# Nanobody variants against a DUF4352 domain-containing protein

The target is a DUF4352 domain-containing protein from Pseudomonadota, and the sequence used may be one domain of it. Its binding site spans an exposed strand, the following loop and a nearby helix.

Target sequence: MRWRSAIALLVLVPCTMAAVGWRDLRELRRGLELQAIDVAAAGTADGTANGAADAAANGGANYNDARIELVGLRAIPFEPGLPEDRTFLRARLVVEPQHPNTQWLDCTIRVVDFAGRAWTDIDPVPRLVRRTLARPGEAEGTGCKGLAVTQAKPGSKVVIDAYYLVPRRVLDDLHVTMSTMDGRPAYLRFPKSPAQ

Starting nanobody sequence: QWQLVESGGGLVQAGGSLRLSCTASGFTYPIDLMGWYRQTAGNEREWVAFINRGGDSEYADSVKGRFTISRDNAKNTVYLQMNSLKPEDTAVYYCAALIFYDILKGKPGFMYWGQGTPVTVSS

Structure prediction before any mutation:
Amino acid sequence: MRWRSAIALLVLVPCTMAAVGWRDLRELRRGLELQAIDVAAAGTADGTANGAADAAANGGANYNDARIELVGLRAIPFEPGLPEDRTFLRARLVVEPQHPNTQWLDCTIRVVDFAGRAWTDIDPVPRLVRRTLARPGEAEGTGCKGLAVTQAKPGSKVVIDAYYLVPRRVLDDLHVTMSTMDGRPAYLRFPKSPAQ
Amino acid sequence: QWQLVESGGGLVQAGGSLRLSCTASGFTYPIDLMGWYRQTAGNEREWVAFINRGGDSEYADSVKGRFTISRDNAKNTVYLQMNSLKPEDTAVYYCAALIFYDILKGKPGFMYWGQGTPVTVSS
């Protein structure tokens, strides 16, 4: 019966177009940071009184088959040669991968202000800035898109340093976010540290 | 109370040399960056040189090759060796000390200035 073939086309064509459209929307949404995973502040619940690096660190979170901690956030109060309203900021993270994972090649670490404005990391970073923010005796970290992260052995710790050029006025109201392609639309949102 | 005490300024003939020093005392935090600015009459302060705790240094283009900055962390002192001085190096030289923000620990950043030491280079 020829009308059954026409009904099949009238049903199958819209259904396949809807399925393709849904797949395209899903792929687009995977690229976006839509679902915040709020990281608990480890220093607020626990051994902060021991006086260690405690109050500055958070408890980390599991994300993209790794444990991730934000361990440092340092800024210059005034940078020679920059406009007065700008400064360099370094975020330091420690990543402990469970498995080698190439999805770290699309790693994004942002700094976000109260108003929701975001800054992405800068590269290259001036040598004096990079070495000064790392401090003497502190090994410099790597970028999060590098082979050090993507090929890390299970249980190893990789130190990541990301640098930003931000308005000085936002330093009191920043937080750090992180995501990878495989983890999006979920992303990590690290807490702001309490003032001392 | 914190102090930055500068010394070594004065009058010198063109082509001559001076050595400035600046000693920091009374600071509660380690000083992350120390260095020198200079100011001529009617102008803003101009950066000259900085040195970090690890000994990495940077210089303004106008003084590269003529000035050398060094730091003694044990004495909390920074030095500026100024060679081949020119009349355009005439200025008041200010010591600066910078302590960086540690945002996770809630530590504010600070910048401190010395009183200034005049340097005059005569032709």
């Amino acid at each position: 019966m020829r009308w059954r073939s026409a009904i099949a086309l009238l049903v199958l064509v819209p259904c396949t177009m809807a399925a393709v459209g849904w797949r395209d929307l899903r792929e687009l949404r995977r690229g976006l940071e839509l679902q915040a995973i709020d990281v608990a502040a480890a220093g607020t619940a626990d051994g902060t009184a021991n006086g260690a690096a405690d109050a500055a660190a958070n408890g980390g979170a599991n994300y993209n088959d790794a444990r991730i901690e934000l361990v440092g956030l340092r800024a210059i109060p005034f940078e020679p040669g920059l406009p007065e309203d700008r400064t360099f900021l370094r975020a330091r993270l420690v990543v402990e991968p469970q498995h080698p994972n190439t999805q770290w090649l699309d790693c994004t670490i942002r700094v976000v202000d109260f108003a929701g404005r975001a800054w992405t990391d800068i590269d290259p970073v001036p040598r004096l800035v990079r070495r000064t923010l790392a401090r003497p005796g502190e090994a410099e970290g790597t970028g999060c898109k590098g082979l050090a992260v993507t090929q890390a052995k299970p249980g190893s710790k990789v130190v990541i340093d990301a640098y930003y050029l931000v308005p000085r006025r936002v330093l009191d109201d920043l937080h750090v976010t992180m995501s990878t392609m495989d983890g999006r639309p979920a992303y990590l949102r690290f807490p702001k540290s309490p003032a001392q | 109370q914190w102090q930055l005490v500068e010394s070594g300024g004065g009058l010198v003939q063109a082509g001559g040399s001076l050595r400035l020093s600046c000693t920091a005392s009374g600071f509660t935090y380690p000083i992350d960056l120390m260095g020198w600015y200079r100011q001529t009459a009617g102008n803003e302060r101009e950066w000259v040189a900085f040195i970090n705790r690890g000994g990495d240094s940077e210089y303004a283009d106008s003084v590269k090759g003529r000035f050398t900055i060094s730091r003694d962390n044990a004495k909390n002192t920074v030095y500026l060796q100024m060679n081949s001085l020119k009349p355009e190096d005439t200025a008041v030289y200010y010591c600066a000390a910078l302590i960086f923000y540690d945002i996770l620990k809630g530590k504010p950043g600070f910048m401190y200035w010395g009183q200034g030491t005049p340097v005059t280079v005569s032709s």

Numbering is sequential along each chain and follows no antibody scheme. Initially, the binder's CDR3 pairs with the backbone of target L73 and A75, its framework meets target loop residues F78 and P80, and its CDR2 faces the target helix around R131. All structures and binding changes are computational predictions, unconfirmed by measurement. Each candidate is made from the baseline, the best design up to that point, and compared with it.

## R53F/F100T/G106L

Binder R53 in CDR2 rests on target P136. In CDR3, F100 contacts target R74, I76, P77, T132 and L133, and G106 grazes target P194. Compared with the starting design, this candidate shows a predicted gain in affinity and becomes the baseline.

T100 hydrogen-bonds to target R74 and still contacts I76, L106 lies against target P194, and F53 has no lasting partner. The hydrogen bond and added nonpolar contact may outweigh the lost aromatic packing, although no mutation is isolated.

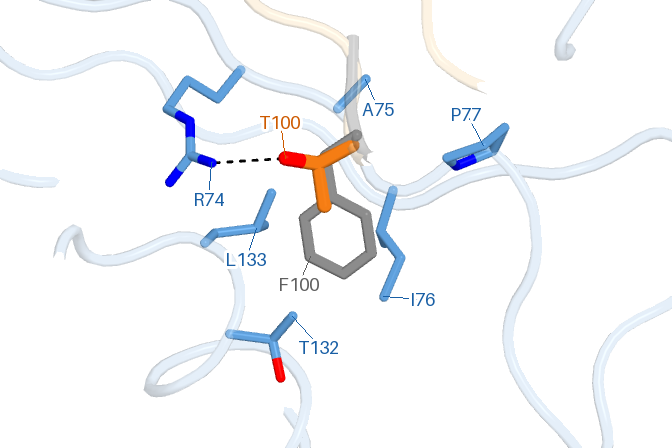
F100T, with the old side chain in gray, the new one in orange, and target residues including R74, I76 and T132 in blue. Only one of the repeated predictions is pictured each time, with dashes for its possible hydrogen bonds; some don't hold up in repeat predictions, and the text doesn't count them.

## F50L/L98E/I99L

Binder F50 in CDR2 contacts target F78 and P80. In CDR3, L98 covers target I76, P77 and F78, while I99 only brushes P77. The modelled interface is plausibly far less stable, and the baseline stands.

No reliable pose emerges, so the new contacts are unknown. A likely cost is burying a charged glutamate against a nonpolar patch.

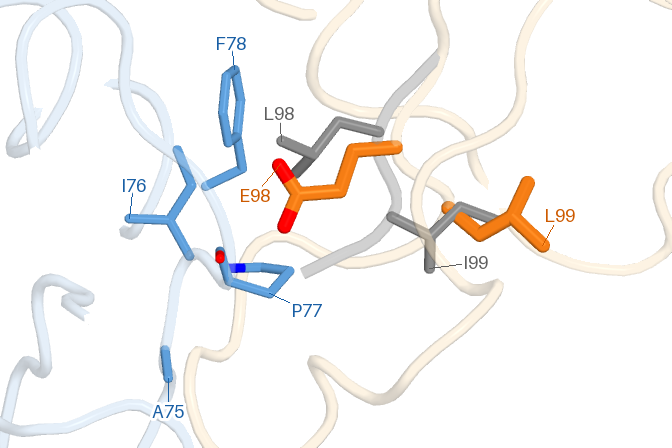
L98E and I99L, laid onto the baseline pose, beside target I76, P77 and F78.

## E58N/I103M/F110W

Binder E58 in CDR2 leans on target L128. In CDR3, I103 pairs with the backbone of target L73 and contacts L73 and S193, while F110 skims target P77. Predicted binding is diminished, and the candidate is dropped.

M103 keeps the backbone bond and reaches target L89 and L171, W110 remains peripheral, and N58 nearly loses target L128. Weaker contact with the helix may offset the methionine's added reach.

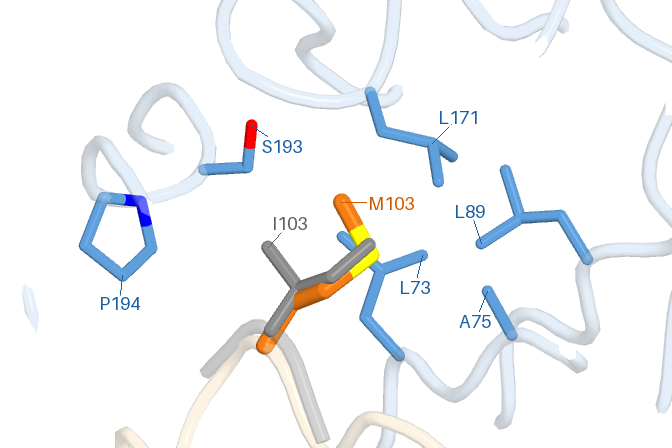
I103M among target L73, L89, L171 and S193.

## L98R/I103V/M111V

In CDR3, L98 covers target I76 through F78, I103 contacts target L73 and S193, and M111 meets target F78. The computed result is a large loss of binding relative to the baseline, which is kept.

The pose shifts and the salt bridge from binder D32 to target R74 breaks. R98 hardly engages the patch, V103 contacts target L73 and L171, and V111 moves to target P77. Taken with L98E, this suggests that position 98 tolerates neither charge.

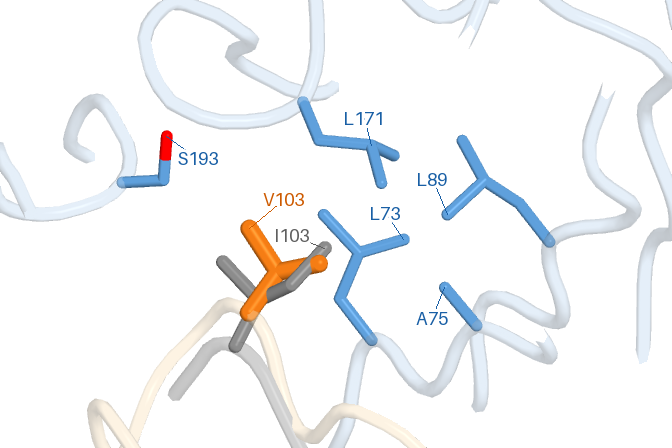
I103V near target L73, L89 and L171.

## L33Y/Y101I/I103T

Binder L33 in CDR1 contacts target L128 and T132. Y101 in CDR3 lies against target A75, P77 and L171, and I103 against target L73 and S193. After these mutations, the binder is expected to show a large loss in affinity, so none is retained.

Both backbone bonds to the strand survive, but I101 loses target L171, T103 trades its side-chain contacts for L171, and Y33 leaves the helix. Backbone pairing appears insufficient without well-fitted side chains around it.

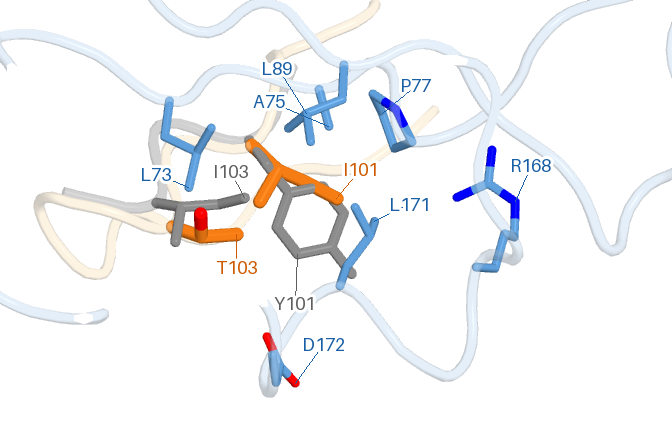
Y101I and I103T with target L73, A75, P77 and L171.

## T100V/I103M

Binder T100 hydrogen-bonds to target R74 and contacts I76, while I103 sits against target L73 and S193. Relative to the baseline, the binder carrying both mutations gains predicted affinity, and both are carried forward.

V100 rests against target R74, and M103 spans target L73, L89 and L171, although binder D32 loses its salt bridge. The longer, flexible methionine plausibly fills this leucine cluster better, but its effect cannot be separated from the valine's.

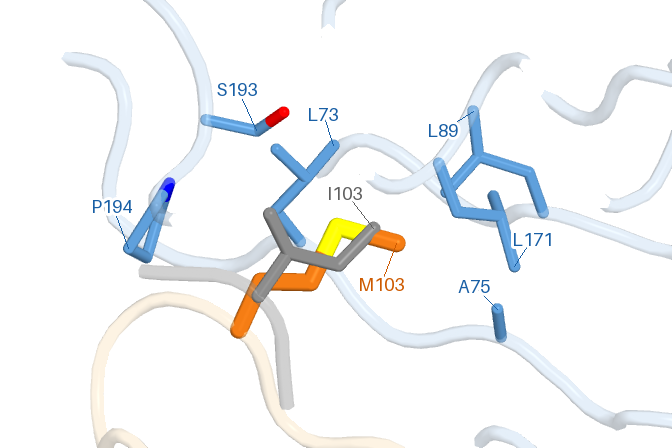
I103M beside target L73, L89 and L171.

## E58R/K105A

Binder E58 contacts target L128, and K105 in CDR3 lies against target R135 despite their like charges. The interface is plausibly less stable in the prediction, leaving the baseline unchanged.

R58 keeps target L128 and forms a salt bridge with target E79. A105 makes no sustained contact, and M103 loses target L89. Lost packing, or an added positive charge near the arginine-bearing helix, may outweigh the new bridge.

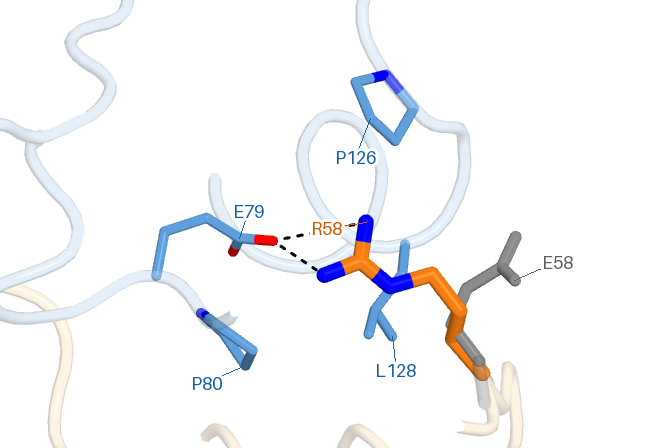
E58R with target E79, P80 and L128.

## L98V/M103I/L106G

Binder L98 contacts target I76 and P77, M103 occupies the leucine cluster, and L106 covers target P194. The computed result is approximate parity in binding with the baseline, which stays in place.

V98 meets target P77 and F78, I103 exchanges target L89 for S193, and G106 scarcely reaches P194. These nonpolar changes may each matter little, or their effects may cancel.

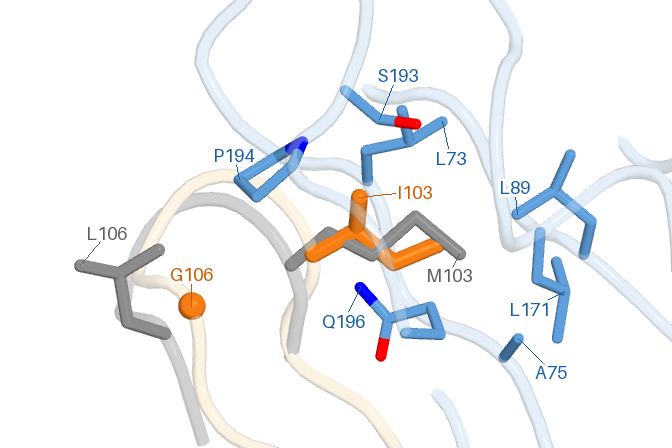
M103I and L106G near target L73, L171, S193 and P194.

## D32L/E58I/V100W

Binder D32 in CDR1 grazes target T132, E58 contacts target L128, and V100 rests on target R74. The mutated binder is expected to lose much of its affinity and is set aside.

It cannot be placed on the target with confidence. Tryptophan may crowd the space between strand and helix, and removing acidic residues may weaken attraction to this basic surface.

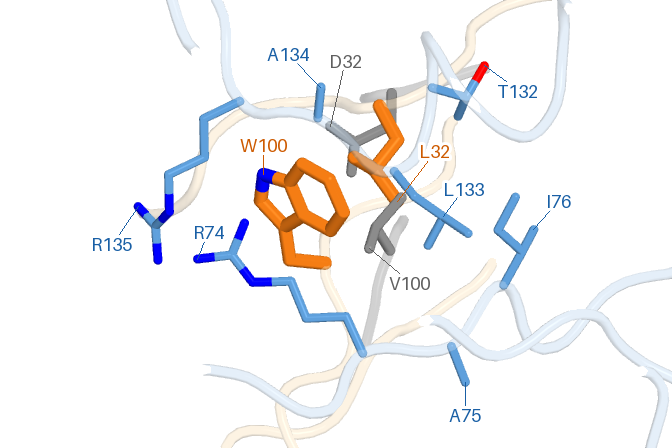
V100W and D32L with target R74, I76, T132 and R135.

## L98V/M103I/P108A

Binder L98 lies on target I76 and P77, M103 contacts target L73, L89 and L171, and P108 in CDR3 brushes target Q196. Against the baseline, this candidate shows a predicted loss of affinity and is not adopted.

V98 again meets target P77 and F78, but I103 retains only target L73, and A108 has no stable partner. The same mutations at 98 and 103 gave parity alongside L106G, so the rigid proline may help shape CDR3.

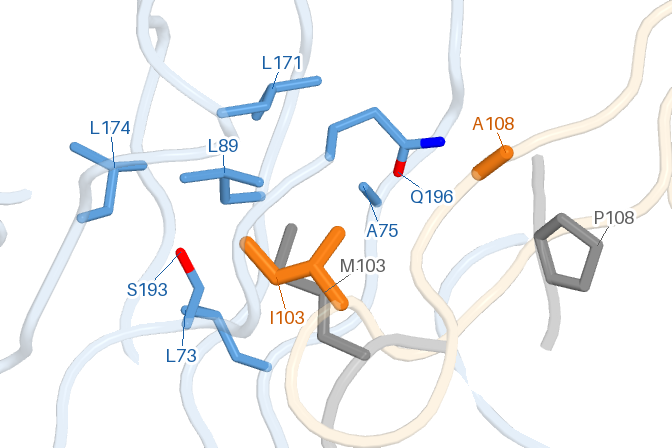
M103I and P108A beside target L73, L89, L171 and Q196.

## S57D/L104I/P108S

Binder S57 in CDR2 skims target L128, and P108 skims target Q196. L104 in CDR3 runs along target L70, V71, G72 and L73. The modelled interface is plausibly less stable, and the baseline holds.

D57 gains a backbone-mediated hydrogen bond with target R127, and S108 bonds to target Q196, but I104 loses target L70 and V71. The polar gains apparently fail to compensate for altered branching at 104 or the missing proline.

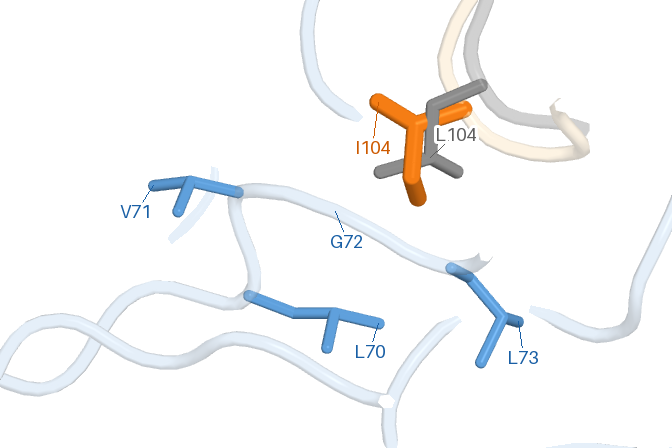
L104I along target L70, V71, G72 and L73.

## D32L/E58D/Y101F

Binder D32 lightly touches target T132, and E58 contacts target L128. Y101 pairs with target A75, contacts L171 and Q196, and hydrogen-bonds to the backbone of target P194. Predicted binding is sharply diminished, and the mutations are discarded.

There is no dependable pose to explain the loss. Phenylalanine lacks tyrosine's hydrogen-bonding hydroxyl and aspartate has less reach than glutamate, but removing the charge at 32 could also contribute.

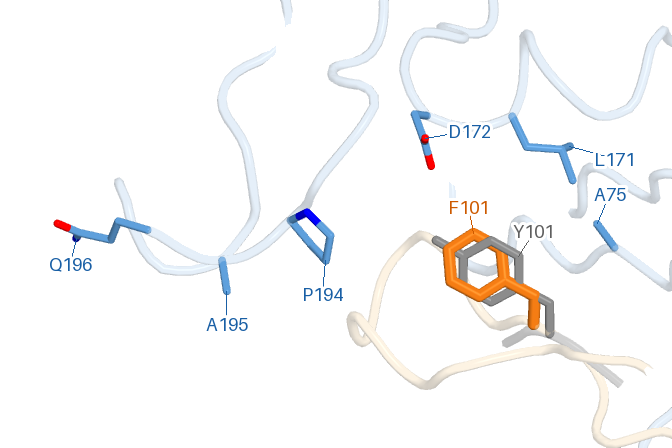
Y101F among target A75, L171, P194 and Q196.

## N52D/L104I/L106I

Binder N52 in CDR2 contacts target L128, L104 follows target L70 through L73, and L106 covers target P194. The computed outcome is a large loss of binding, so the baseline remains.

The pose shifts, bringing D52 to target P136 and breaking the salt bridge from binder D56 to target R127, although others form. I106 mostly leaves target P194. Since I104 keeps its strand contacts here, disruption around CDR2 is a plausible cause.

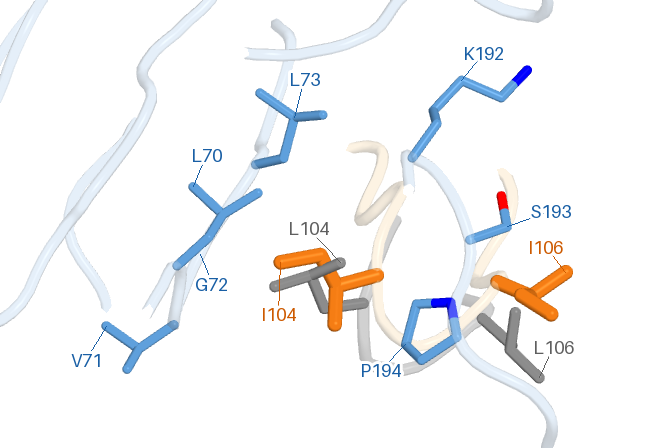
L104I and L106I with target L70 through L73 and P194.

## L98V/L106G/F110G

Binder L98 contacts target I76 and P77, L106 rests on target P194, and F110 only grazes target P77 and Q196. After these mutations, the binder is expected to gain affinity, and it becomes the baseline.

V98 spans target I76, P77 and F78, while both glycines remain peripheral. Binder L33 gains target F78, N52 gains target T132, and Y101 regains target P77. Compared with the neutral L98V/M103I/L106G, this candidate keeps M103 and removes the ring at 110, either of which may help CDR3 settle.

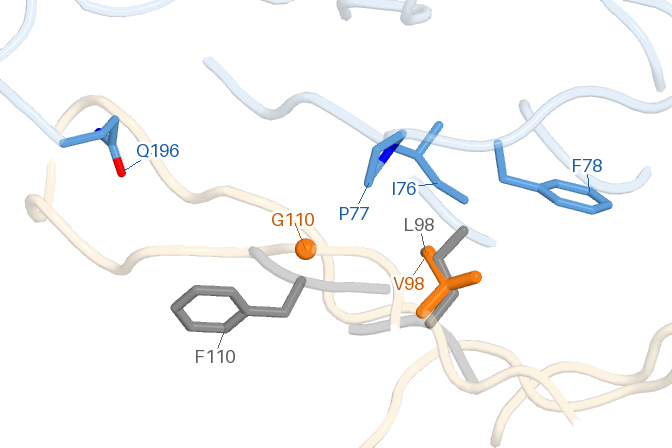
L98V and F110G near target I76, P77, F78 and Q196.

## D32S/N52L/I99L

Binder N52 contacts target L128 and hydrogen-bonds to T132. D32 is marginally in touch with target R74 and T132, as is I99 with target P77. Compared with the baseline, this candidate shows a large predicted loss of affinity and is dropped.

L52 contacts target L128 and R131 without the hydrogen bond, while S32 and L99 stay marginal. Binder L33 and F50 both lose target F78, suggesting that the asparagine may help position its neighbours.

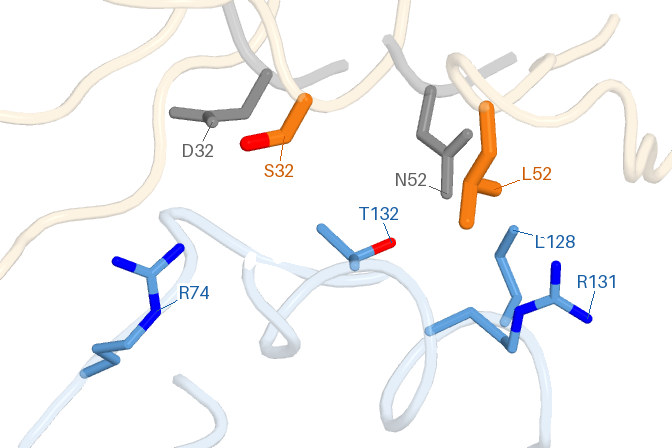
N52L and D32S beside target R74, L128, R131 and T132.

## N52T/E58A/V100T

Binder N52 bonds to target T132, E58 forms a salt bridge with target R127, and both contact target L128. V100 lies against target R74 and I76. The predicted interface is plausibly less stable, and the baseline is retained.

T52 moves to target R131, and A58 keeps only target L128. T100 hydrogen-bonds to target R74 as it did in an earlier improvement, so the lost polar links to the helix are the likelier cost.

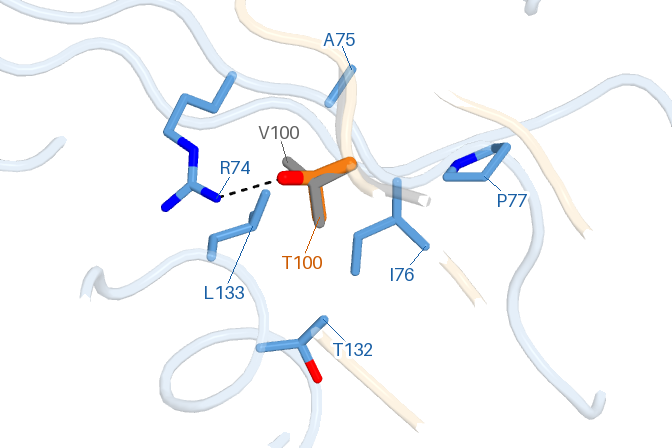
V100T with target R74, I76 and T132.

## L33E/E58K/M103V

Binder L33 sits between target F78 and L128, E58 pairs with target R127, and M103 contacts target L73, L89, L171, L174 and S193. Computed binding is greatly diminished, and the baseline stands.

E33 hydrogen-bonds to target T132 but approaches the like charge of target E79. K58 bridges to E79 instead of R127, and V103 loses target L89, L174 and S193. Charge repulsion and a less filled leucine cluster may both contribute.

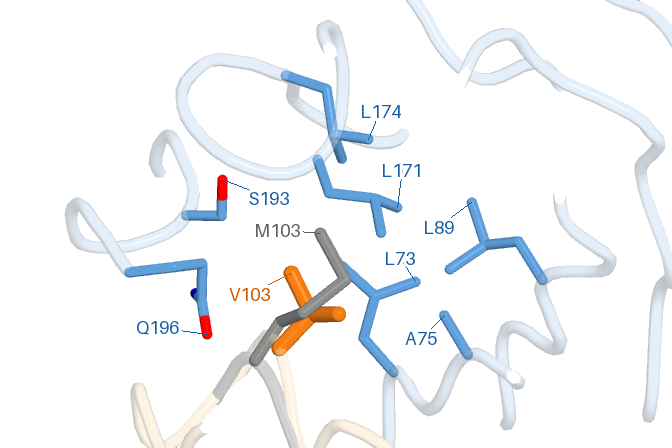
M103V among target L73, L89, L171 and L174.

## R53F/L98V/F100V/I103M/F110G

The best design overall is the baseline established by L98V/L106G/F110G. It differs from the start by R53F/L98V/F100V/I103M/F110G, with position 106 back at glycine. Its predicted binding is far better than that of the start, and its interface is modelled with confidence.

Final sequence: QWQLVESGGGLVQAGGSLRLSCTASGFTYPIDLMGWYRQTAGNEREWVAFINFGGDSEYADSVKGRFTISRDNAKNTVYLQMNSLKPEDTAVYYCAAVIVYDMLKGKPGGMYWGQGTPVTVSS

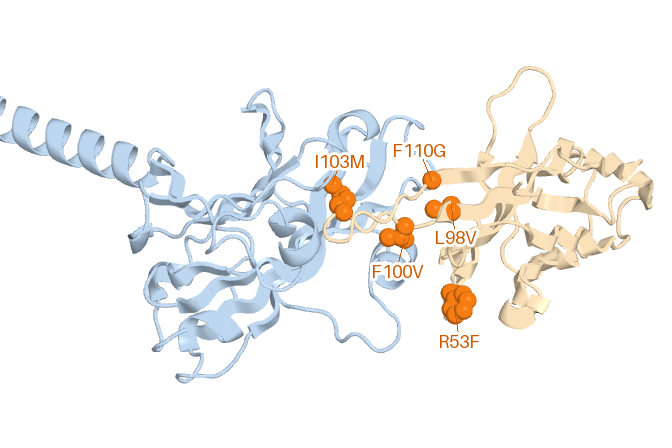
The whole final complex, with the target in pale blue, the binder in pale orange and side chains that differ from the start as orange spheres.

## What the target wants from a binder

The predictions favor a CDR3 that pairs with the target strand, through backbone bonds from binder 101 and 103 to target A75 and L73. Around these, they favor tyrosine at 101, methionine at 103 to reach the leucine cluster, and leucine at 104 along the strand. Compact valines at 98 and 100 suit the target surface from R74 to F78, and binder D102 complements target R74 and R135. Bulk at 106 and 110 appears unnecessary.

At the helix, the favored binder has N52 to hydrogen-bond with target T132, and acidic D56 and E58 facing target R127 and R131. Binder L33, W47 and F50 provide nonpolar cover for the target loop at F78 and P80.

The predictions disfavor candidates with charge at binder 33 or 98, tryptophan at 100, valine or threonine at 103, or replacements for N52, E58, Y101, L104 or P108. Because the mutations come in groups, these preferences are inferences. Across the series, a new salt bridge or hydrogen bond often fails to improve predicted binding when nonpolar packing is lost alongside it.